# Antibody mutations against a pilus assembly protein

The target is a pilus assembly protein from Gammaproteobacteria: MKVLFDLNILLDVMQQREAFYAASAAALSKSLNKECEGLVPGRAVTTLHYLLSRYTNKQKADEGIDFLLDHFVVVNAESDVFRNARQLAMKDFEDAVVASIAAKAGCDVIVTRNINDFKQSPVPALLPQEFLERLS

The starting antibody Fv, with heavy (HC) and light (LC) chains each numbered sequentially: VH: QVQLVQSGAEVKKPGASVKVSCKASGYNFTDYYIHWVRQAPGQGLEWVGWIDPGSGRTFYAQKFRGRVTMTRDTSISTAYMELSRLRSDDTAVYYCARPEPQLFFLYLEYWGRGTLVTVSS VL: QAVLTQPPSVSGAPGQRVTISCTGSSSSSIAPGGAHWYQQLPGTAPKLLIYGNKYRPSGVPDRFSGSKSGTSASLAITGLQAEDEADYYCQSNSVLVRSLVFGGGTQLTVL

This is the structural model for those sequences.
Amino acid sequence: MKVLFDLNILLDVMQQREAFYAASAAALSKSLNKECEGLVPGRAVTTLHYLLSRYTNKQKADEGIDFLLDHFVVVNAESDVFRNARQLAMKDFEDAVVASIAAKAGCDVIVTRNINDFKQSPVPALLPQEFLERLS
Amino acid sequence: QVQLVQSGAEVKKPGASVKVSCKASGYNFTDYYIHWVRQAPGQGLEWVGWIDPGSGRTFYAQKFRGRVTMTRDTSISTAYMELSRLRSDDTAVYYCARPEPQLFFLYLEYWGRGTLVTVSS
Amino acid sequence: QAVLTQPPSVSGAPGQRVTISCTGSSSSSIAPGGAHWYQQLPGTAPKLLIYGNKYRPSGVPDRFSGSKSGTSASLAITGLQAEDEADYYCQSNSVLVRSLVFGGGTQLTVL
């Protein structure tokens, strides 16, 4: 199963967001344990580096990103992804870009907390808990 | 400068309880978990559990569930570990320690100096 | 639950290289949480030496290095010095519940 993890799932873990941590950590752990193929958008990588740098320092942020790159596939957007995102009937452009990246990469699902924003997505969006239930 | 200052050594009899304190300074106390690790004389390190000072949530290693209680007082930036129904094999140095934020790594960057708890009849 | 196995002791002469192994059992994993290493000098608290398999905190000499292969991690100390005589612990973690597990420790003697 190919899975695109939205940025909010990674932030739930990095920022220790109590309400969301357990489900998001369990979902990401499936990718870390190679029970699925985990993908992340390129923008998530740069955002995580920025935030880790602020919480710690550049060296530890670099090392955290190296770990992420060792365990997840990064997928980037080219002009065709952005053009496709502009044509989706989705309210939020950033979510439309995520959906277009997932479609181009051949992902089976998107794991996100914003599932209402993905109603028109060409790739199904699942909450972390729903994703865990599908894998069991 | 992050510092963790622990309470002094204690001597207890079997069946009693002990409460060890860990006062944090140099950072925002509620932003970081506090872990507790013990070490019996001549033995290795043994993880006891953690507390989130922000929420008060705790998680204990299986061996200590039912005997350990971790609490905190955010007004004085202090974490506590209480161990009840003490036995002689609870004789150990008890450390508090703080992790450094990372995405997936969890390691203890800052350590208290430890509190010796001696349980003897 | 998780078990990390280390040799109980290792020794080396000044200037030499020593390695300390850390092997996860079938019920434990060094990945994905990584392997971390601590030095404990006699009568002191443990000190972080290596984190994330291979990274050194500021102030740790580069003669200390770490690596990981499969379910095993290794700490290497080159240019061995008398002050390196200490106990060394490996540690892994669970991302899900943020639990820790320590290896049994290795006593390094400098001859």

All structures and binding effects described here are predicted by computation rather than measured experimentally.

## Trial 1: LC p.Leu96Val

LC Leu96 only grazes target Tyr21, Ala22, Ala25 and Ala26. Does a valine variant bind more tightly than the starting design?

Yes, it is predicted to, and it becomes the parent for further mutations. Valine rests against target Ala26, so its compact shape may fit this alanine-rich helix better.

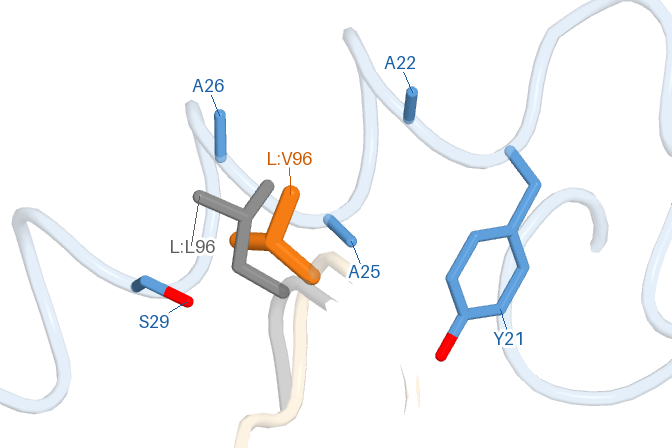
LC p.Leu96Val beside target Ala22, Ala25 and Ala26, with the old side chain gray, the new orange and target residues blue. Dashes in these pictures mark polar contacts in a single prediction; the description keeps to bonds found in a majority of the models.

## Trial 2: HC p.Tyr32Leu + HC p.Phe105Leu

HC Tyr32 brushes target Tyr55, and HC Phe105 lies against target Phe67. Is binding preserved with leucine at both positions?

Yes, predicted binding is essentially preserved, and the parent stays. HC Leu32 makes no lasting contact, while HC Leu105 still meets target Phe67, suggesting that neither ring is essential.

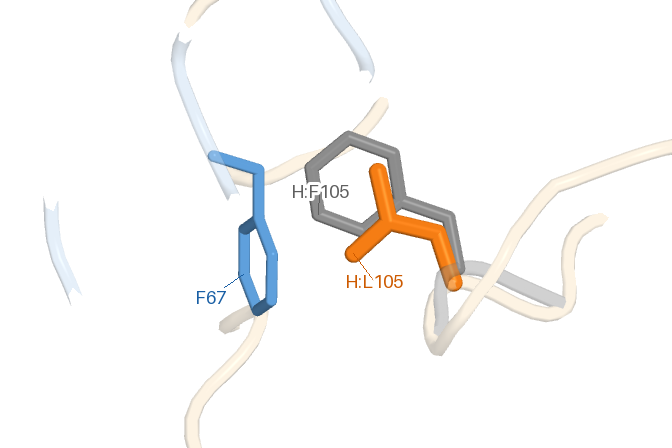
HC p.Phe105Leu beside target Phe67.

## Trial 3: HC p.Leu103Met + HC p.Tyr107Asp

HC Leu103 contacts target Met14 and Leu48, and HC Tyr107 skims target Lys60. Do methionine and aspartate make a weaker or stronger partner?

Neither, by prediction, so the parent stands. Methionine keeps the hydrophobic contacts, apparently substituting for leucine. Aspartate finds no stable partner, and HC Glu100 loses its salt bridge to target Lys60.

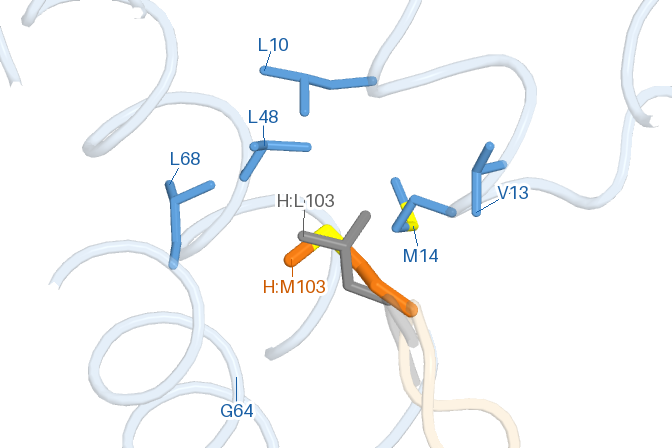
HC p.Leu103Met beside target Met14 and Leu48.

## Trial 4: HC p.Glu100Arg + HC p.Phe104Leu

HC Glu100 pairs with target Lys60, and HC Phe104 sits among target Val13, Leu28, Leu32, Phe67 and Phe72. Do arginine and leucine tighten binding?

No; predicted binding is far weaker, and the antibody cannot be placed reliably. Charge repulsion and poorer filling of the hydrophobic patch are both plausible causes.

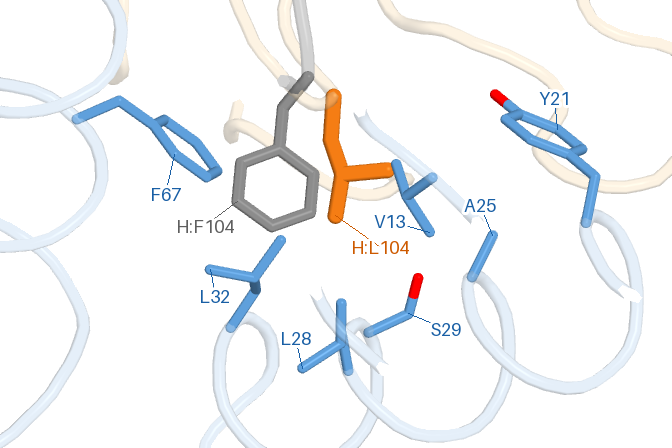
HC p.Phe104Leu beside target Leu28, Leu32 and Phe67.

## Trial 5: LC p.Arg98Leu

LC Arg98 hydrogen-bonds to target Gln16, forms a salt bridge with Glu18 and leans on Tyr21. Is binding preserved with leucine?

No, it is greatly reduced in the prediction, with no dependable binding geometry. Leucine cannot make arginine's polar contacts, which probably explains the loss.

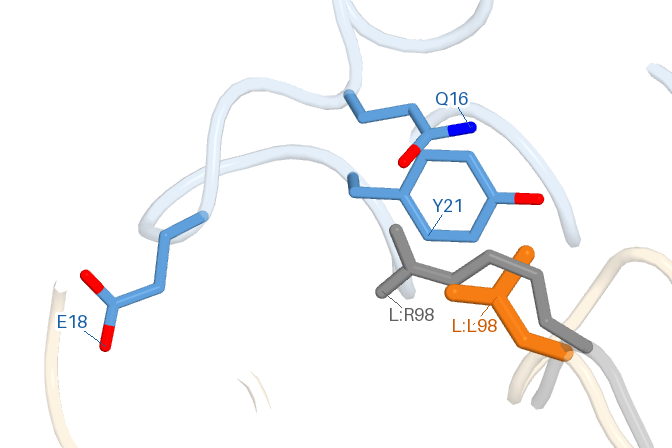
LC p.Arg98Leu beside target Gln16, Glu18 and Tyr21.

## Trial 6: HC p.Glu100Lys + LC p.Arg98Tyr

HC Glu100 and LC Arg98 form salt bridges with target Lys60 and Glu18, respectively. Do lysine and tyrosine make a weaker or stronger partner?

Much weaker, the prediction suggests, and the complex's arrangement is uncertain. Lysine may repel target Lys60, while tyrosine lacks arginine's charge and flexible reach.

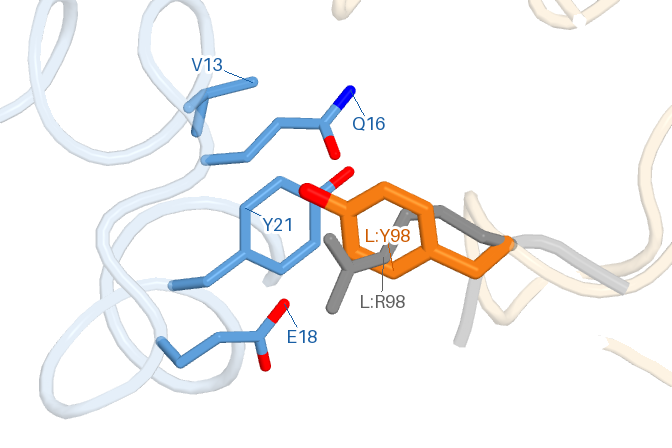
LC p.Arg98Tyr, overlaid on the parent's pose, beside target Gln16, Glu18 and Tyr21.

## Trial 7: HC p.Pro101Lys + LC p.Arg98Trp

HC Pro101 touches target Tyr55 and Thr56, and LC Arg98 engages target Gln16, Glu18 and Tyr21. Do lysine and tryptophan tighten binding?

No; computed binding is far weaker, and no trustworthy structure emerges. Losing arginine could suffice, as in trial 5, although lysine may contribute.

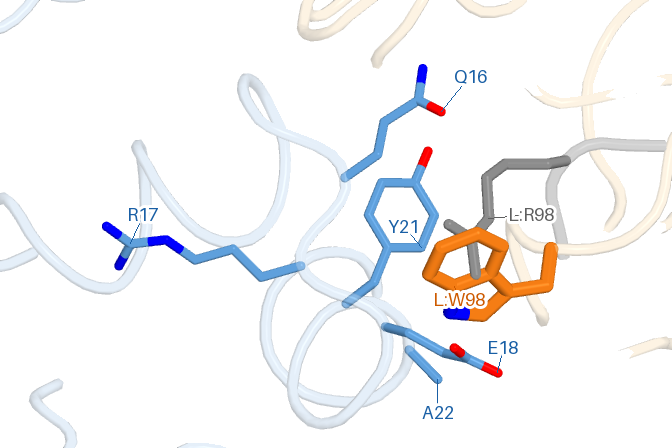
LC p.Arg98Trp beside target Gln16, Glu18 and Tyr21.

## Trial 8: HC p.Arg57Asn + HC p.Leu103Phe

HC Arg57 forms a salt bridge with target Glu18, and HC Leu103 contacts target Met14 and Leu48. Is binding preserved with asparagine and phenylalanine?

Preserved and improved, by prediction, making this the parent. Asparagine has no persistent contact, and HC Glu100 loses its salt bridge, but phenylalanine meets target Met14, Leu52 and Gly64. Fuller hydrophobic packing may outweigh the losses, though neither mutation is tested alone.

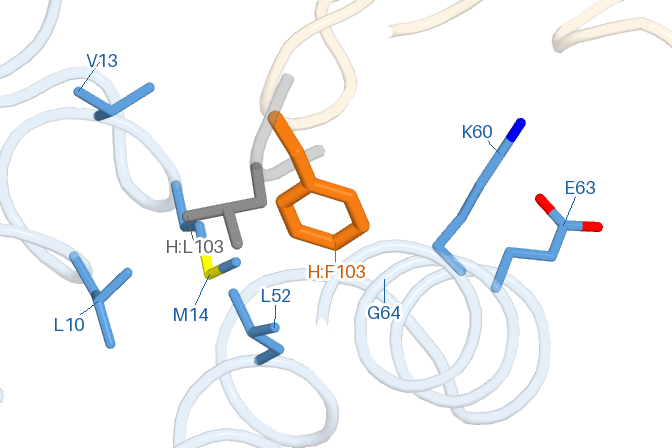
HC p.Leu103Phe beside target Met14, Leu52 and Gly64.

## Trial 9: LC p.Gly33Ala + LC p.Val95Leu

LC Gly33 has no regular contact, and the backbone of LC Val95 hydrogen-bonds to target Tyr21. Do alanine and leucine make a weaker or stronger partner?

Stronger, it appears from the model, and both are carried forward. Leucine keeps the bond and reaches target Ala25, alanine grazes target Phe67, and the HC Glu100 salt bridge returns. The added nonpolar bulk probably improves the fit.

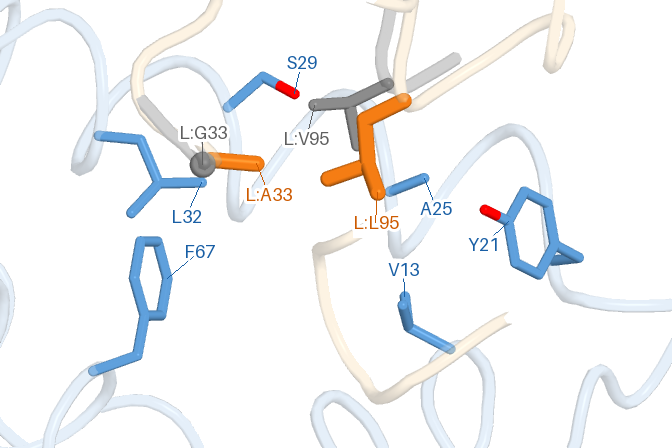
LC p.Gly33Ala + LC p.Val95Leu beside target Tyr21, Ala25 and Phe67.

## Trial 10: HC p.Gln102Tyr + LC p.Pro32Ala

HC Gln102 hydrogen-bonds to target Glu63 and the Lys60 backbone, while LC Pro32 touches target Leu32 and Asn33. Do tyrosine and alanine tighten binding?

No; modelled binding is weaker. Tyrosine bonds to the target backbone at Lys60 and Gly64 but loses Glu63, and alanine loses target Asn33. Either loss could matter.

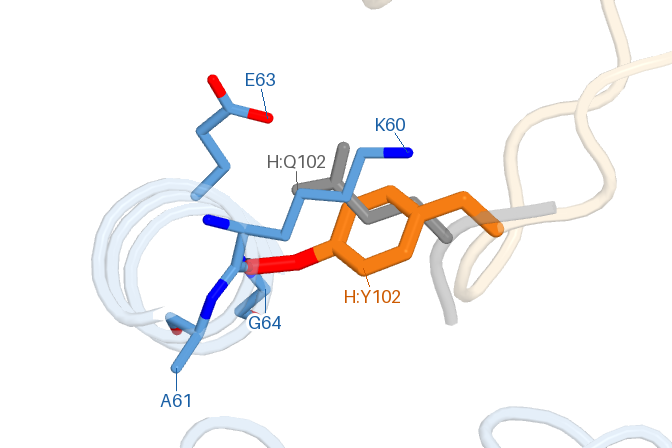
HC p.Gln102Tyr beside target Lys60, Glu63 and Gly64.

## Trial 11: HC p.Asp52Asn + HC p.Pro101Asn

HC Asp52 lies near the similarly charged target Glu18, and HC Pro101 now just brushes target Gln16. Is binding preserved with asparagine at both positions?

Predicted binding is preserved and improved, giving a new parent. HC Asn101 hydrogen-bonds to target Gln16, and HC Asn52, Ser55 and Asn57 to target Glu18, although LC Arg98 loses its salt bridge. Relieved repulsion and added hydrogen bonds may both help.

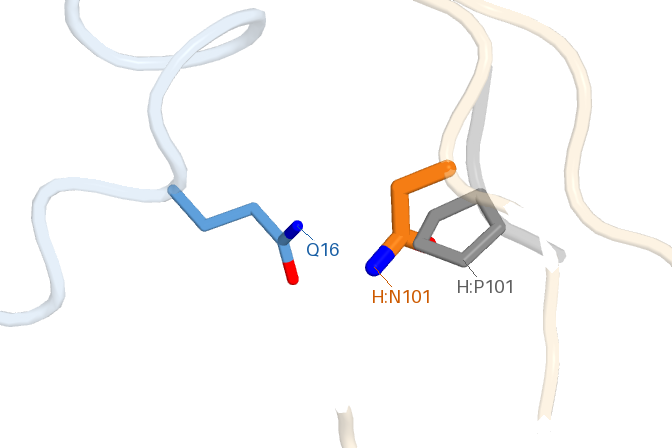
HC p.Pro101Asn beside target Gln16.

## Trial 12: LC p.Val96Glu + LC p.Arg98Leu

LC Val96 covers target Ala22, Ala25 and Ala26, and LC Arg98 hydrogen-bonds to target Gln16 and Tyr21. Do glutamate and leucine make a weaker or stronger partner?

Weaker, according to the prediction. Glutamate retains only target Ala26, and leucine only packing against target Tyr21. Charge probably suits the alanine patch poorly, and arginine's hydrogen bonds are gone.

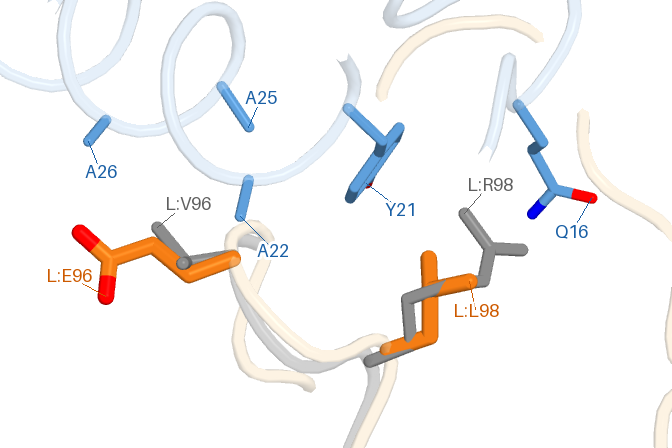
LC p.Val96Glu + LC p.Arg98Leu beside target Gln16, Tyr21 and Ala26.

## Trial 13: HC p.Ser55Ala + LC p.Tyr51Lys

HC Ser55 hydrogen-bonds to target Glu18, and framework residue LC Tyr51 to target Glu63. Do alanine and lysine tighten binding?

No, predicted binding is essentially unchanged, and the parent stays. Lysine pairs with target Glu63 but approaches the positive Lys60. Target Glu18 loses its HC hydrogen bonds but regains the salt bridge with LC Arg98, so gains and losses may cancel.

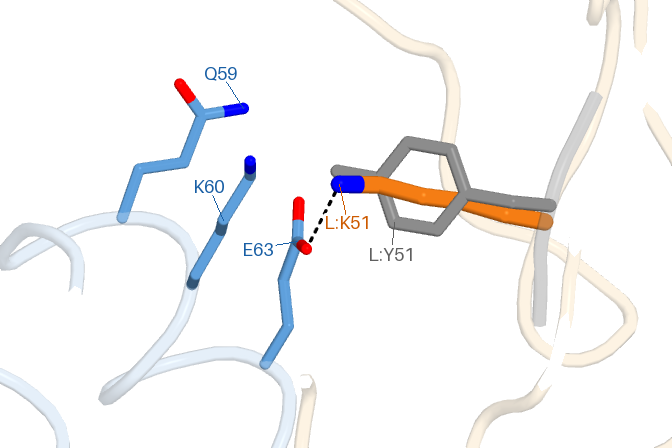
LC p.Tyr51Lys beside target Lys60 and Glu63.

## Trial 14: HC p.Phe103Thr + LC p.Val96Leu

HC Phe103 nestles among target Leu10, Met14, Leu48 and Leu68, and LC Val96 covers the target's alanine patch. Is binding preserved with threonine and leucine?

No, it is predicted to fall. HC Thr103 offers only a backbone hydrogen bond to target Met14, and leucine keeps only target Ala26. Lost hydrophobic packing is a likely cause.

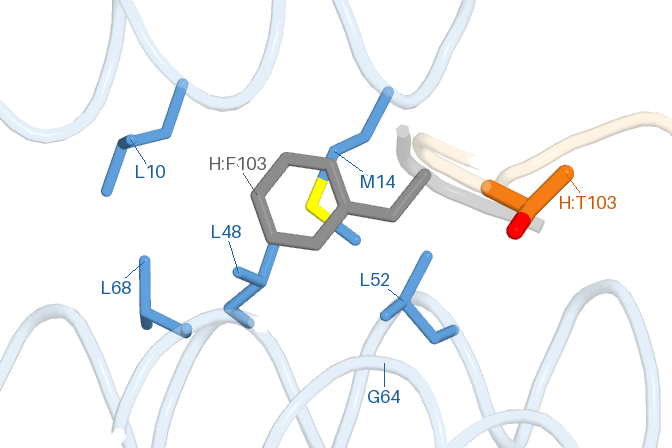
HC p.Phe103Thr beside target Leu10, Met14, Leu48 and Leu68.

## Trial 15: HC p.Gln102Trp + LC p.Ala33Gly

HC Gln102 hydrogen-bonds to target Lys60 and Glu63, and LC Ala33 now rests on target Phe67. Do tryptophan and glycine make a weaker or stronger partner?

Weaker, the model indicates. Tryptophan touches target Lys60 without the hydrogen bonds, and glycine hardly reaches target Phe67. Both changes may contribute.

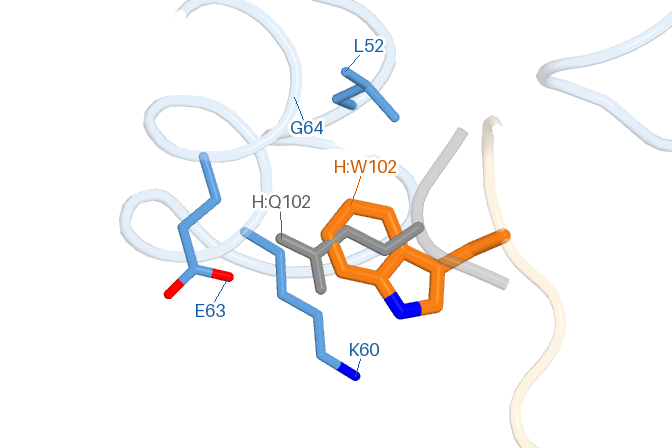
HC p.Gln102Trp beside target Lys60 and Glu63.

## Trial 16: HC p.Gln102Tyr + LC p.Leu95Ile

HC Gln102 bonds to target Lys60 and Glu63, while LC Leu95 contacts target Tyr21 and Ala25. Do tyrosine and isoleucine tighten binding?

No; binding is expected to weaken. Tyrosine lies against target Leu52 and Lys60 without hydrogen bonding, and isoleucine loses target Ala25. As in trial 10, the missing bond to target Glu63 may matter.

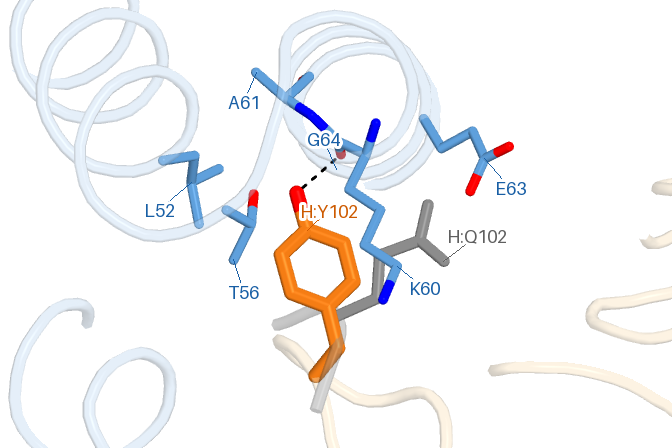
HC p.Gln102Tyr beside target Leu52, Lys60 and Glu63.

## Trial 17: HC p.Asn57Arg + HC p.Gln102Glu

HC Asn57 hydrogen-bonds to target Glu18, and HC Gln102 to target Lys60 and Glu63. Is binding preserved with arginine and glutamate?

No, computed binding is reduced. Arginine forms a salt bridge with target Glu18, but glutamate loses glutamine's hydrogen bonds and puts negative charge near target Glu63, probably the greater effect.

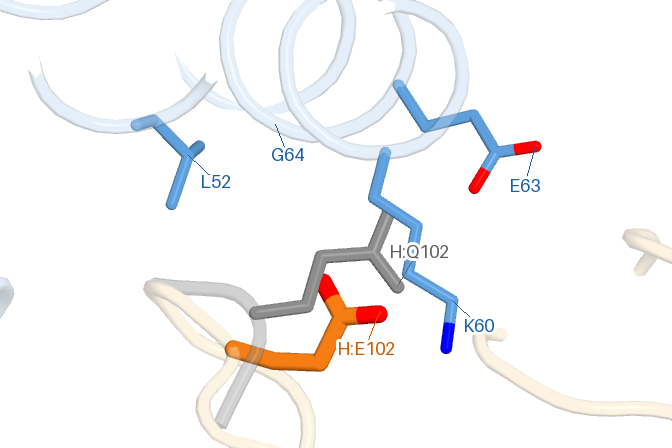
HC p.Gln102Glu beside target Lys60 and Glu63.

## What the target wants from a binder

The best design comes from trial 11 and is predicted to bind far better than the start. It carries HC p.Asp52Asn + p.Arg57Asn + p.Pro101Asn + p.Leu103Phe and LC p.Gly33Ala + p.Val95Leu + p.Leu96Val.

Its sequence: VH: QVQLVQSGAEVKKPGASVKVSCKASGYNFTDYYIHWVRQAPGQGLEWVGWINPGSGNTFYAQKFRGRVTMTRDTSISTAYMELSRLRSDDTAVYYCARPENQFFFLYLEYWGRGTLVTVSS VL: QAVLTQPPSVSGAPGQRVTISCTGSSSSSIAPAGAHWYQQLPGTAPKLLIYGNKYRPSGVPDRFSGSKSGTSASLAITGLQAEDEADYYCQSNSLVVRSLVFGGGTQLTVL

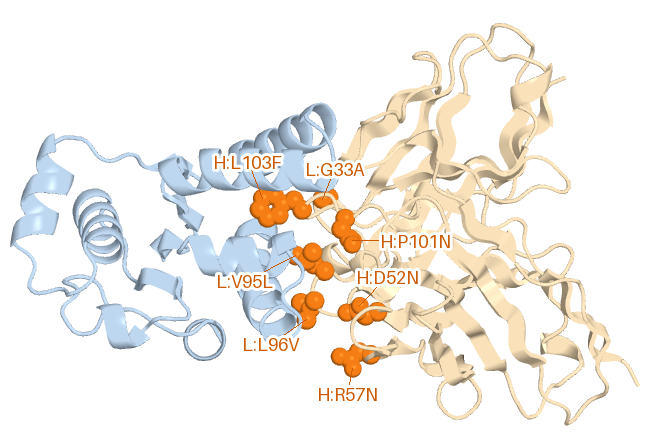
The final complex, with the target pale blue, the binder pale orange and mutated side chains as orange spheres.

The predictions favor phenylalanines at HC 103 and 104 against the target's hydrophobic helices, with phenylalanine or leucine at HC 105. LC Pro32, Ala33, Leu95 and Val96 extend this nonpolar surface.

Around it, they favor specific polar partners: asparagines at HC 52 and 57 for target Glu18, HC Asn101 for target Gln16, LC Arg98 for target Gln16 and Tyr21, and HC Glu100 and Gln102 for target Lys60 and Glu63.

They disfavor replacing LC Arg98 with leucine or an aromatic residue, positive charge at HC 100, aromatic or acidic residues at HC 102, a small polar residue at HC 103, and negative charge at LC 96. Only LC p.Leu96Val and LC p.Arg98Leu are tested alone, so the other preferences are inferred from paired mutations and modelled contacts.